User: The target is a YolD-like family protein from Rummeliibacillus: MPLGFPKPKRVKKSAKHPDRDEFDLEELAMTLNEAMNTNKTYSFAIFIQDEPIVGKVTKMDPNTKLITIQRYGEIFKAHFLDILKVNSYEG

The starting antibody Fv, numbered sequentially along its heavy (HC) and light (LC) chains, is: VH: QVQLVQSGAEVKKPGASVKVSCKASGYDFEYVYIHWVRQAPGQRLEWMGDILLLFEILGYNQKFKGRVTITRDTSASTAYMELSSLRSEDTAVYYCARSRFNAFESWGQGTLVTVSS VL: DIVMTQSPLSLPVTPGEPASISCRSRQSLVKSSGNIYLAWYLQKPGQSPQLLIYKASNRASGVPDRFSGSGSGTDFTLKISRVEAEDVGVYYCFQNKNKPRTFGGGTKLEIK

Backbone model:
């Protein structure tokens, strides 16, 4: 079922987060902060998503644990625990 | 080079609660796990739980779940561990430790909690 | 819980002589990545624990090269090539593969 009003980005339905290794989560937190501060475009592997999400990190919300990834005005929000890998993007 | 400074010793009666603080002096406080480990007299070290500070990602030892609560105050660079419904066997030194890459790199000085009638 | 068993429980050593401490886990501490989730700590008298070895064989910053770790799977060894007086204390192995994280029972190293 949709989770509220339609938005300019995809609405994602998730029941569970994957099991995560704690040192991977430490590295992820540091990498996301660096990505936001450098304002560079990265490729994000997202749990259950078939394709990577490409964009810039524009917000990290500690209360909701949502990371905002934006490209060309499109907005995607991913839960911190669902971001599996962050790669540089050439492109 | 990161220092973890814990709150002082406490004497408690059975059934009470205790809250131990762990203040970090270091710049990457938010991007690390803080772990809580205790040591009863003459016993081995016992892991209680942890928190990834930035996003409050929590893990608890099931032995203590229901009695232990781990929180943080990011603006004060401080993590907290609260243990409720204290028993005499909870008498121990309580440590916080900062992990990096699968290891407890830095440890607090320890906080003695004594539970006695 | 992954049970961690250390031997010996007590280890008197003459200064300048080698020492060896064994740690066995009930389950493999290696994940599919190849990483080994075993660490060694030293708790000197009256002090907090301090990290010696992580990932079974990597020395932590500031740890002398007379300390070395080895092993994989379920069997691990900490060696001290030449024991010094400052090495006195209780040595613990530690697994960080599964929750809850668990420590060995400790090995008390003493001089003489």
């Amino acid at each position: 079922m949709p989770l509220g009003f339609p938005k300019p980005k995809r609405v994602k339905k998730s029941a569970k987060h994957p099991d995560r290794d704690e040192f991977d989560l430490e590295e992820l937190a540091m990498t996301l902060n660096e990505a936001m501060n450098t304002n560079k475009t990265y490729s994000f592997a997202i749990f259950i998503q078939d394709e990577p999400i490409v964009g810039k990190v524009t917000k990290m919300d500690p209360n909701t644990k949502l990371i905002t990834i934006q490209r060309y005005g499109e907005i995607f929000k991913a839960h911190f625990l669902d971001i599996l890998k962050v790669n540089s993007y050439e492109g | 080079q990161v220092q973890l400074v814990q709150s002082g010793a406490e004497v408690k009666k059975p059934g009470a609660s205790v809250k131990v603080s762990c203040k970090a002096s270091g710049y990457d406080f938010e991007y690390v796990y803080i772990h809580w480990v205790r040591q009863a007299p003459g016993q081995r070290l016992e892991w209680m739980g942890d928190i990834l500070l930035l996003f409050e990602i929590l893990g608890y030892n099931q032995k203590f779940k229901g009695r232990v609560t781990i929180t943080r105050d990011t603006s004060a660079s401080t993590a907290y561990m609260e243990l409720s419904s204290l028993r005499s066997e909870d008498t121990a030194v309580y440590y916080c430790a900062r992990s990096r890459f699968n290891a407890f790199e830095s440890w607090g000085q320890g906080t003695l909690v004594t539970v006695s009638s | 819980d992954i049970v961690m068993t250390q031997s010996p429980l007590s280890l008197p050593v003459t200064p300048g002589e080698p020492a060896s401490i064994s740690c066995r886990s009930r389950q493999s501490l290696v994940k599919s990545s190849g990483n080994i989730y075993l660490a060694w700590y030293l708790q000197k008298p009256g002090q907090s624990p301090q990290l010696l070895i992580y990932k079974a064989s990597n020395r932590a910053s500031g740890v002398p090269d007379r300390f070395s770790g080895s092993g994989s799977g379920t069997d691990f060894t900490l060696k001290i090539s030449r024991v010094e007086a400052e090495d006195v204390g209780v040595y613990y192995c530690f697994q960080n593969k599964n929750k809850p994280r668990t420590f060995g029972g400790g090995t008390k190293l003493e001089i003489k």

Expert: All structures and outcomes here are computed predictions, so real binding may differ.

User: The first trial is HC Y33D. This CDR-H1 tyrosine rests against target E22 and E26, and a backbone hydrogen bond links it to E26. What happens?

Expert: The mutation is predicted to be very harmful, and the antibody can no longer be placed reliably. Aspartate probably loses the ring's packing while bringing negative charge near the glutamates.

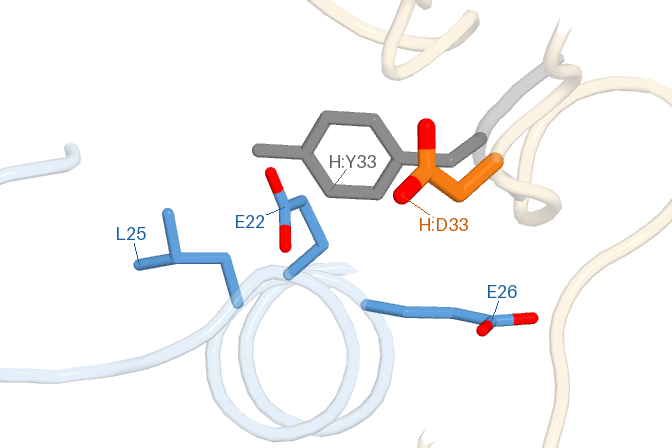
HC Y33D by target E22, L25 and E26, with the old side chain gray, the new one orange and the target blue. These views use one predicted model apiece and draw its polar contacts as dashes; the text goes by what most predictions agree on, which may be fewer bonds.

User: What about HC D50G? This CDR-H2 aspartate sits near the similarly negative target E22.

Expert: It is predicted to be harmful. Glycine makes no lasting contact, the antibody repositions, and HC F55 loses its backbone hydrogen bond to target K65. Any relief from repulsion may be outweighed by lost support for the loop.

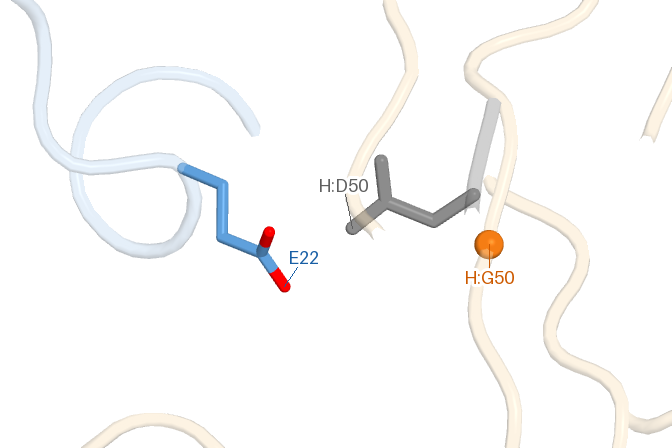
HC D50G with target E22.

User: And HC V32R, where valine only grazes target E26?

Expert: This is predicted to be helpful and becomes the running best. Arginine lies against target E26 and forms salt bridges with it and E27. Its length and positive charge seem to suit this acidic helix.

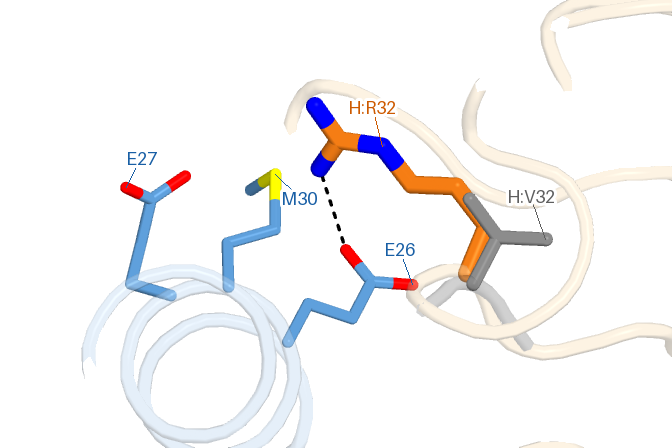
HC V32R with target E26, E27 and M30.

User: Next is HC D50N with LC Y37M. The aspartate neighbors target E22, while the CDR-L1 tyrosine touches and hydrogen-bonds to target D21.

Expert: The pair is predicted to be harmless but no improvement, so it is not kept. Asparagine hydrogen-bonds to target E22, while methionine loses hold of D21. A gain and a loss may cancel.

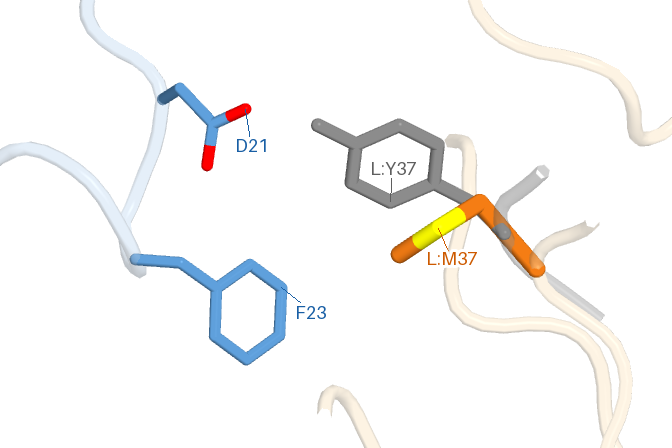
LC Y37M with target D21 and F23.

User: How about HC Y33S with LC Y37R, replacing the tyrosines at target E22 and E26 and at target D21, respectively?

Expert: Together they are predicted to be very harmful. Serine retains only the backbone bond to target E26, while arginine forms salt bridges with target D21 and D24. Lost ring packing is a plausible cause, though either mutation could contribute.

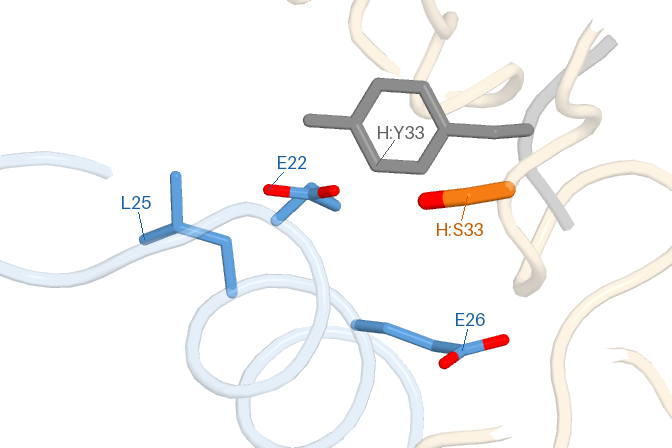
HC Y33S with target E22, L25 and E26.

User: What does HC R32I do to the arginine that pairs with target E26 and E27?

Expert: The swap is predicted to be harmful. Isoleucine merely brushes target E26, and HC S99 also loses its hydrogen bond there. Like the original valine, it lacks the charge and reach that appear useful here.

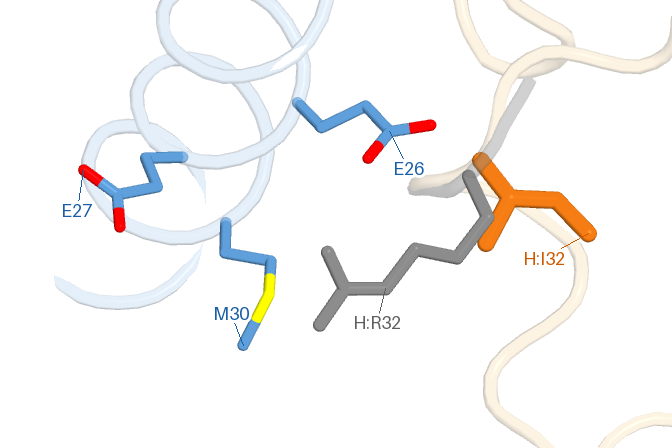
HC R32I with target E26, E27 and M30.

User: HC L52 nestles against target L25 and F80. What about L52T?

Expert: Threonine is predicted to be harmful. It makes no consistent target contact, probably because it is too short and polar for this hydrophobic patch.

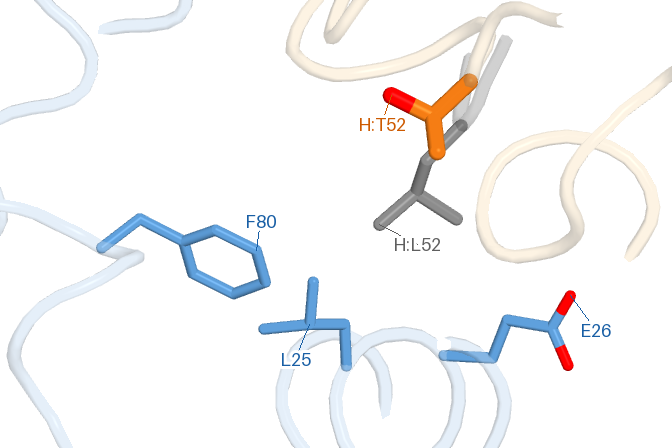
HC L52T with target L25, E26 and F80.

User: Now HC L54I with LC K31N. The leucine skims target A29 and P62, and the lysine forms a salt bridge with target D21.

Expert: These are predicted to be harmless, leaving the running best unchanged. Isoleucine only skims target A29, M60 and P62, and asparagine gives up the salt bridge. That bridge may be dispensable, unless a new contact between HC N102 and target F23 compensates.

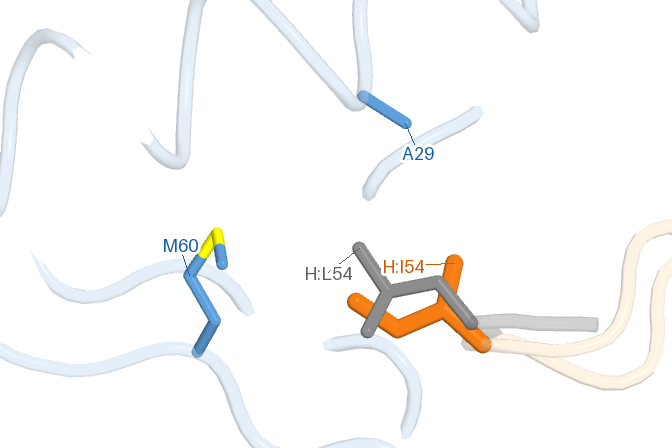
HC L54I with target A29 and M60.

User: What about HC Y31F/L54Y? Y31 covers target A29, M30 and N33, hydrogen-bonding to N33, while L54 lightly touches target A29 and P62.

Expert: The combination is predicted to be helpful and joins V32R in the running best. Phenylalanine loses the hydrogen bond but extends its packing to target M60. Tyrosine lies against target M60 and P62 and hydrogen-bonds to the M60 backbone, while framework HC R72 bonds to the P62 backbone. The rings likely cover this nonpolar surface better, though their contributions cannot be separated here.

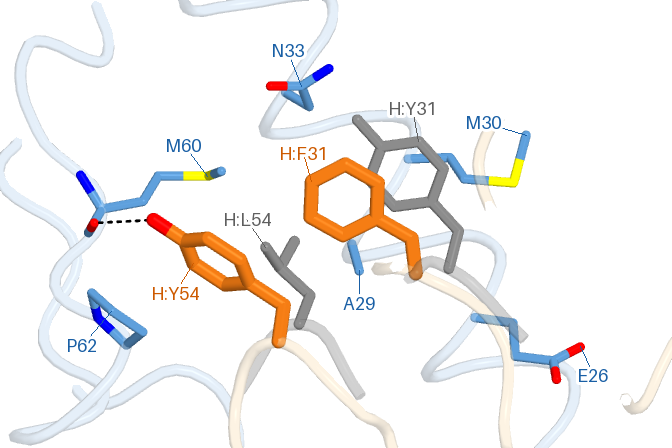
HC Y31F/L54Y with target E26, A29, M30, N33, M60 and P62.

User: Then HC Y54R with LC Y37R? The HC tyrosine holds target M60 and P62, and the LC one hydrogen-bonds to target D21.

Expert: This pair is predicted to be harmful. HC R54 keeps the backbone bond and the P62 contact but stops packing against target M60. LC R37 forms a salt bridge with target D21 as LC K31 loses its own, so the added charge may bring little to offset the lost packing.

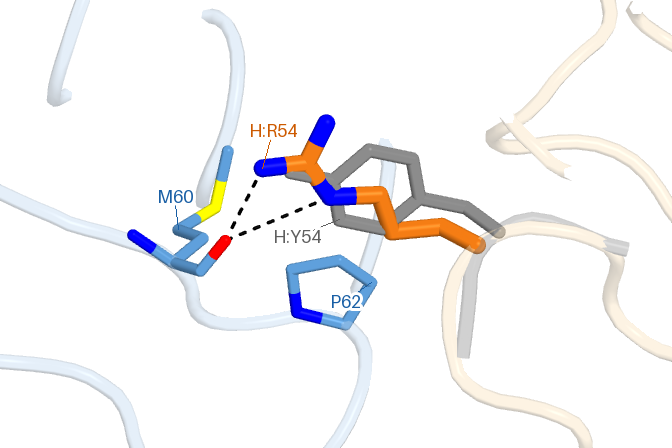
HC Y54R with target M60 and P62.

User: What about HC R32W/Y54P? The arginine contacts target E26 and M30, and the tyrosine target M60 and P62.

Expert: They are predicted to be very harmful. The antibody settles differently, with tryptophan against target N33 and proline touching only target P62. Losing both the E26 salt bridge and the M60 bond probably matters, and proline may also distort the loop.

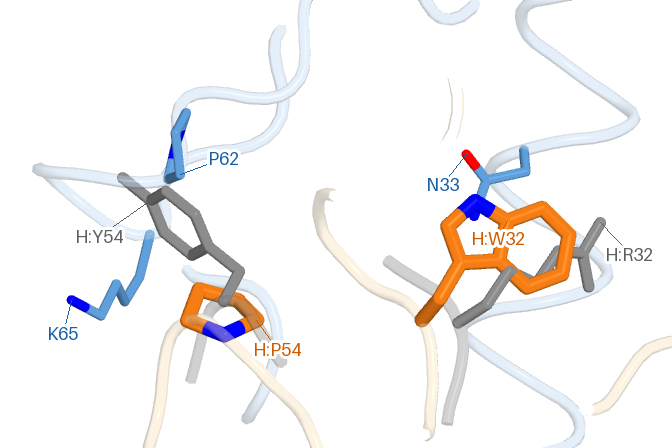
HC R32W/Y54P with target N33, P62 and K65, the old binder overlaid on the new pose.

User: HC F55 sits among target A29, M60, P62, K65, I67 and F80, with a backbone hydrogen bond to K65. How does F55R fare?

Expert: It is predicted to be very harmful, with no dependable binding arrangement emerging. A charged group is likely a poor substitute for a ring in this largely hydrophobic pocket.

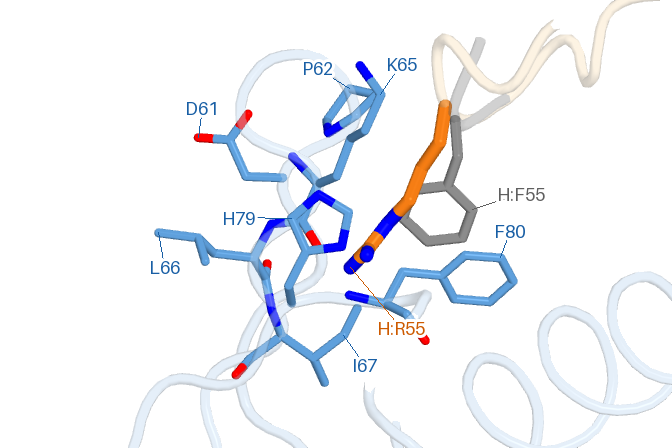
HC F55R overlaid on the earlier design's pose, with target D61, P62, K65, L66, I67, H79 and F80.

User: And HC I57A, where isoleucine leans on target K65, F80 and L81?

Expert: Alanine is predicted to be harmful. It only grazes target L25, and HC F55 loses its backbone bond to target K65. Isoleucine's bulk probably both covers the patch and steadies the loop.

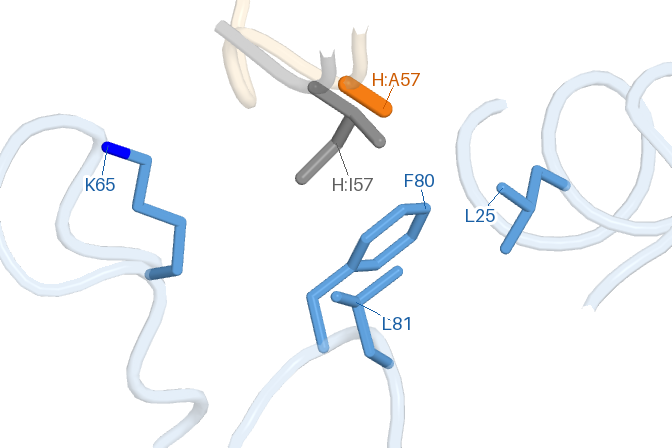
HC I57A with target L25, K65, F80 and L81.

User: What about HC D50N/L52M? The aspartate is still near target E22, and the leucine now touches target F80.

Expert: The pair is predicted to be harmless, without displacing the running best. Asparagine hydrogen-bonds to target E22, and methionine spreads over target L25, E26, A29 and F80. However, HC F55 loses target A29 and HC R72 loses its bond to target P62, perhaps offsetting the gains.

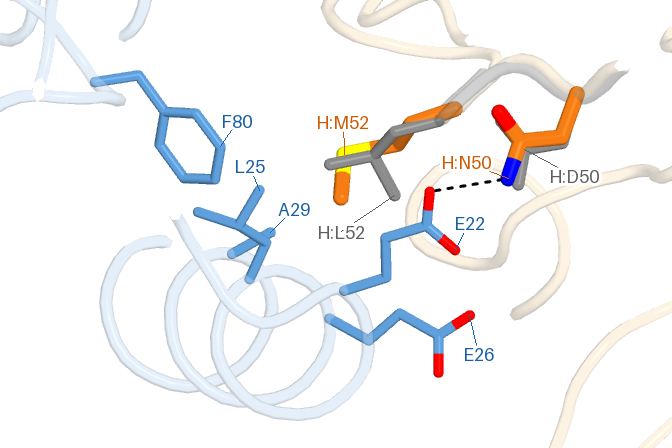
HC D50N/L52M with target E22, L25, E26, A29 and F80.

User: How about HC L52F with LC Y37R, changing the leucine on target F80 and the tyrosine bonded to target D21?

Expert: This is predicted to be harmful. Phenylalanine reaches target E26, A29 and F80, and arginine pairs with target D21, but LC K99 loses its salt bridge to target E22 and HC R72 its bond to target P62. The ring may crowd its neighbors, although LC Y37R, present in other harmful pairs, could be responsible.

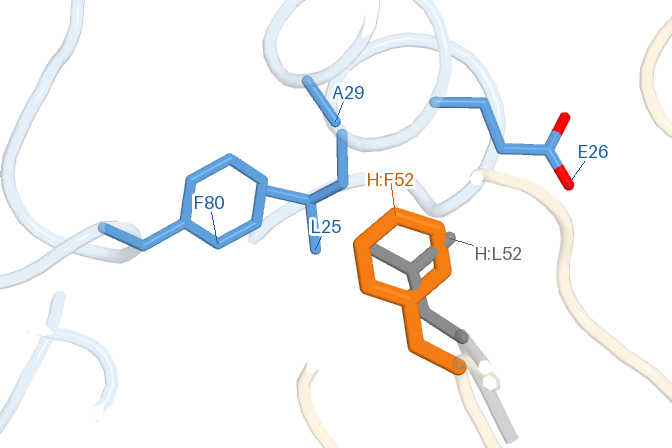
HC L52F with target L25, E26, A29 and F80.

User: What does HC Y54S do, given the tyrosine's hold on target M60 and P62?

Expert: Serine is predicted to be harmful. It just brushes target A29 and P62, and the hydrogen bonds to the target M60 and P62 backbones disappear. This lone mutation suggests that the tyrosine itself matters, probably through its reach and packing surface.

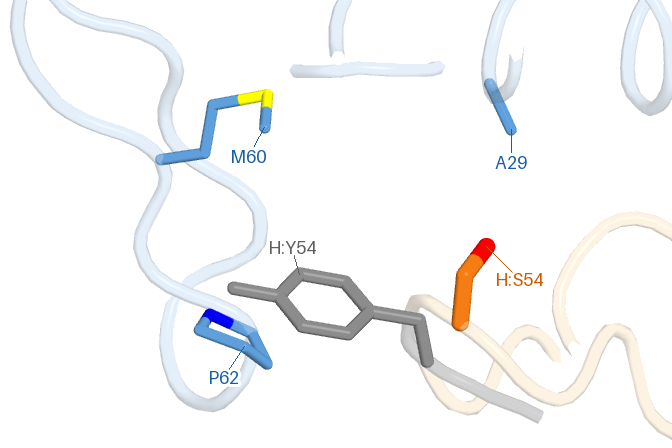
HC Y54S with target A29, M60 and P62.

User: HC E56 makes only glancing contact with target K65. What about E56R?

Expert: The charge reversal is predicted to be harmless, though not worth keeping. Arginine brings positive charge near target K65, but this position seems too peripheral for that to matter.

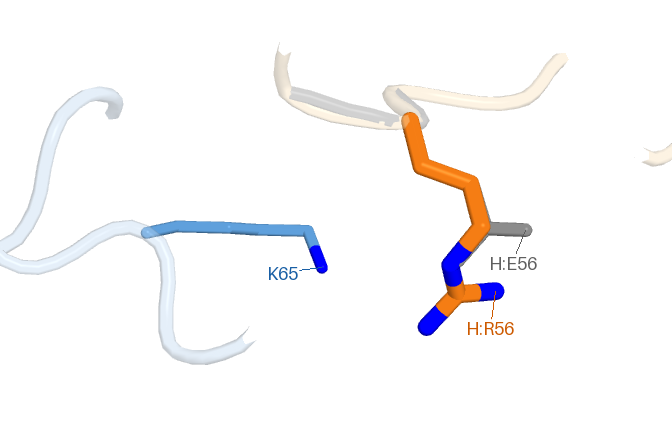
HC E56R with target K65.

User: And HC Y33I, replacing the ring against target E22 and E26?

Expert: It is predicted to be harmful. Isoleucine keeps both contacts and the backbone bond, so these do not explain the result. The loss of hydrogen bonds from HC R72 to target P62 and LC Y37 to target D21 hints that the ring helps position the wider interface.

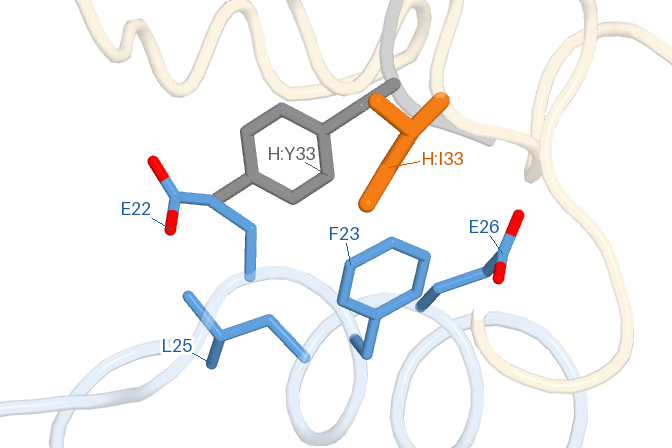
HC Y33I with target E22, F23, L25 and E26.

User: Which design is best overall, and what does this target want?

Expert: The best carries HC Y31F/V32R/L54Y and is predicted to be far better than the start, with a confidently modelled interface: VH: QVQLVQSGAEVKKPGASVKVSCKASGYDFEFRYIHWVRQAPGQRLEWMGDILLYFEILGYNQKFKGRVTITRDTSASTAYMELSSLRSEDTAVYYCARSRFNAFESWGQGTLVTVSS VL: DIVMTQSPLSLPVTPGEPASISCRSRQSLVKSSGNIYLAWYLQKPGQSPQLLIYKASNRASGVPDRFSGSGSGTDFTLKISRVEAEDVGVYYCFQNKNKPRTFGGGTKLEIK

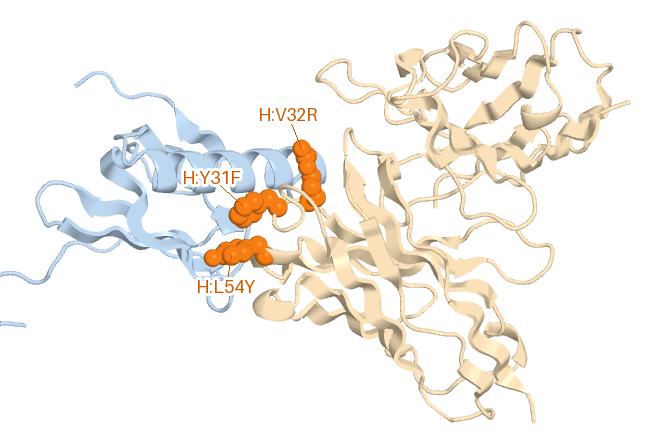
The final complex, with the target pale blue, the binder pale orange and the changed side chains as orange spheres.

The predictions favor large hydrophobic side chains over the target surface around A29, M60, P62, I67 and F80. HC F55 fills the central pocket, with I57 and L52 against target F80, and F31 and Y54 against target M60. Y54 also hydrogen-bonds to the target backbone.

Along the target's acidic stretch, they favor arginine at HC 32 to pair with E26, and tyrosine at HC 33 against E22 and E26. HC S99 bonds to target E26, LC K99 and R101 pair with target E22, and LC K31 and Y37 meet target D21. HC 56 tolerates either charge, and HC 50 accepts asparagine in the pairs tried.

The predictions disfavor replacing HC Y33, uncharged hydrophobes at HC 32, arginine at HC 55, and small side chains at HC 50, 52, 54 or 57. Extra positive charge is not automatically useful: LC Y37R forms salt bridges, yet every pair containing it is predicted to be harmful.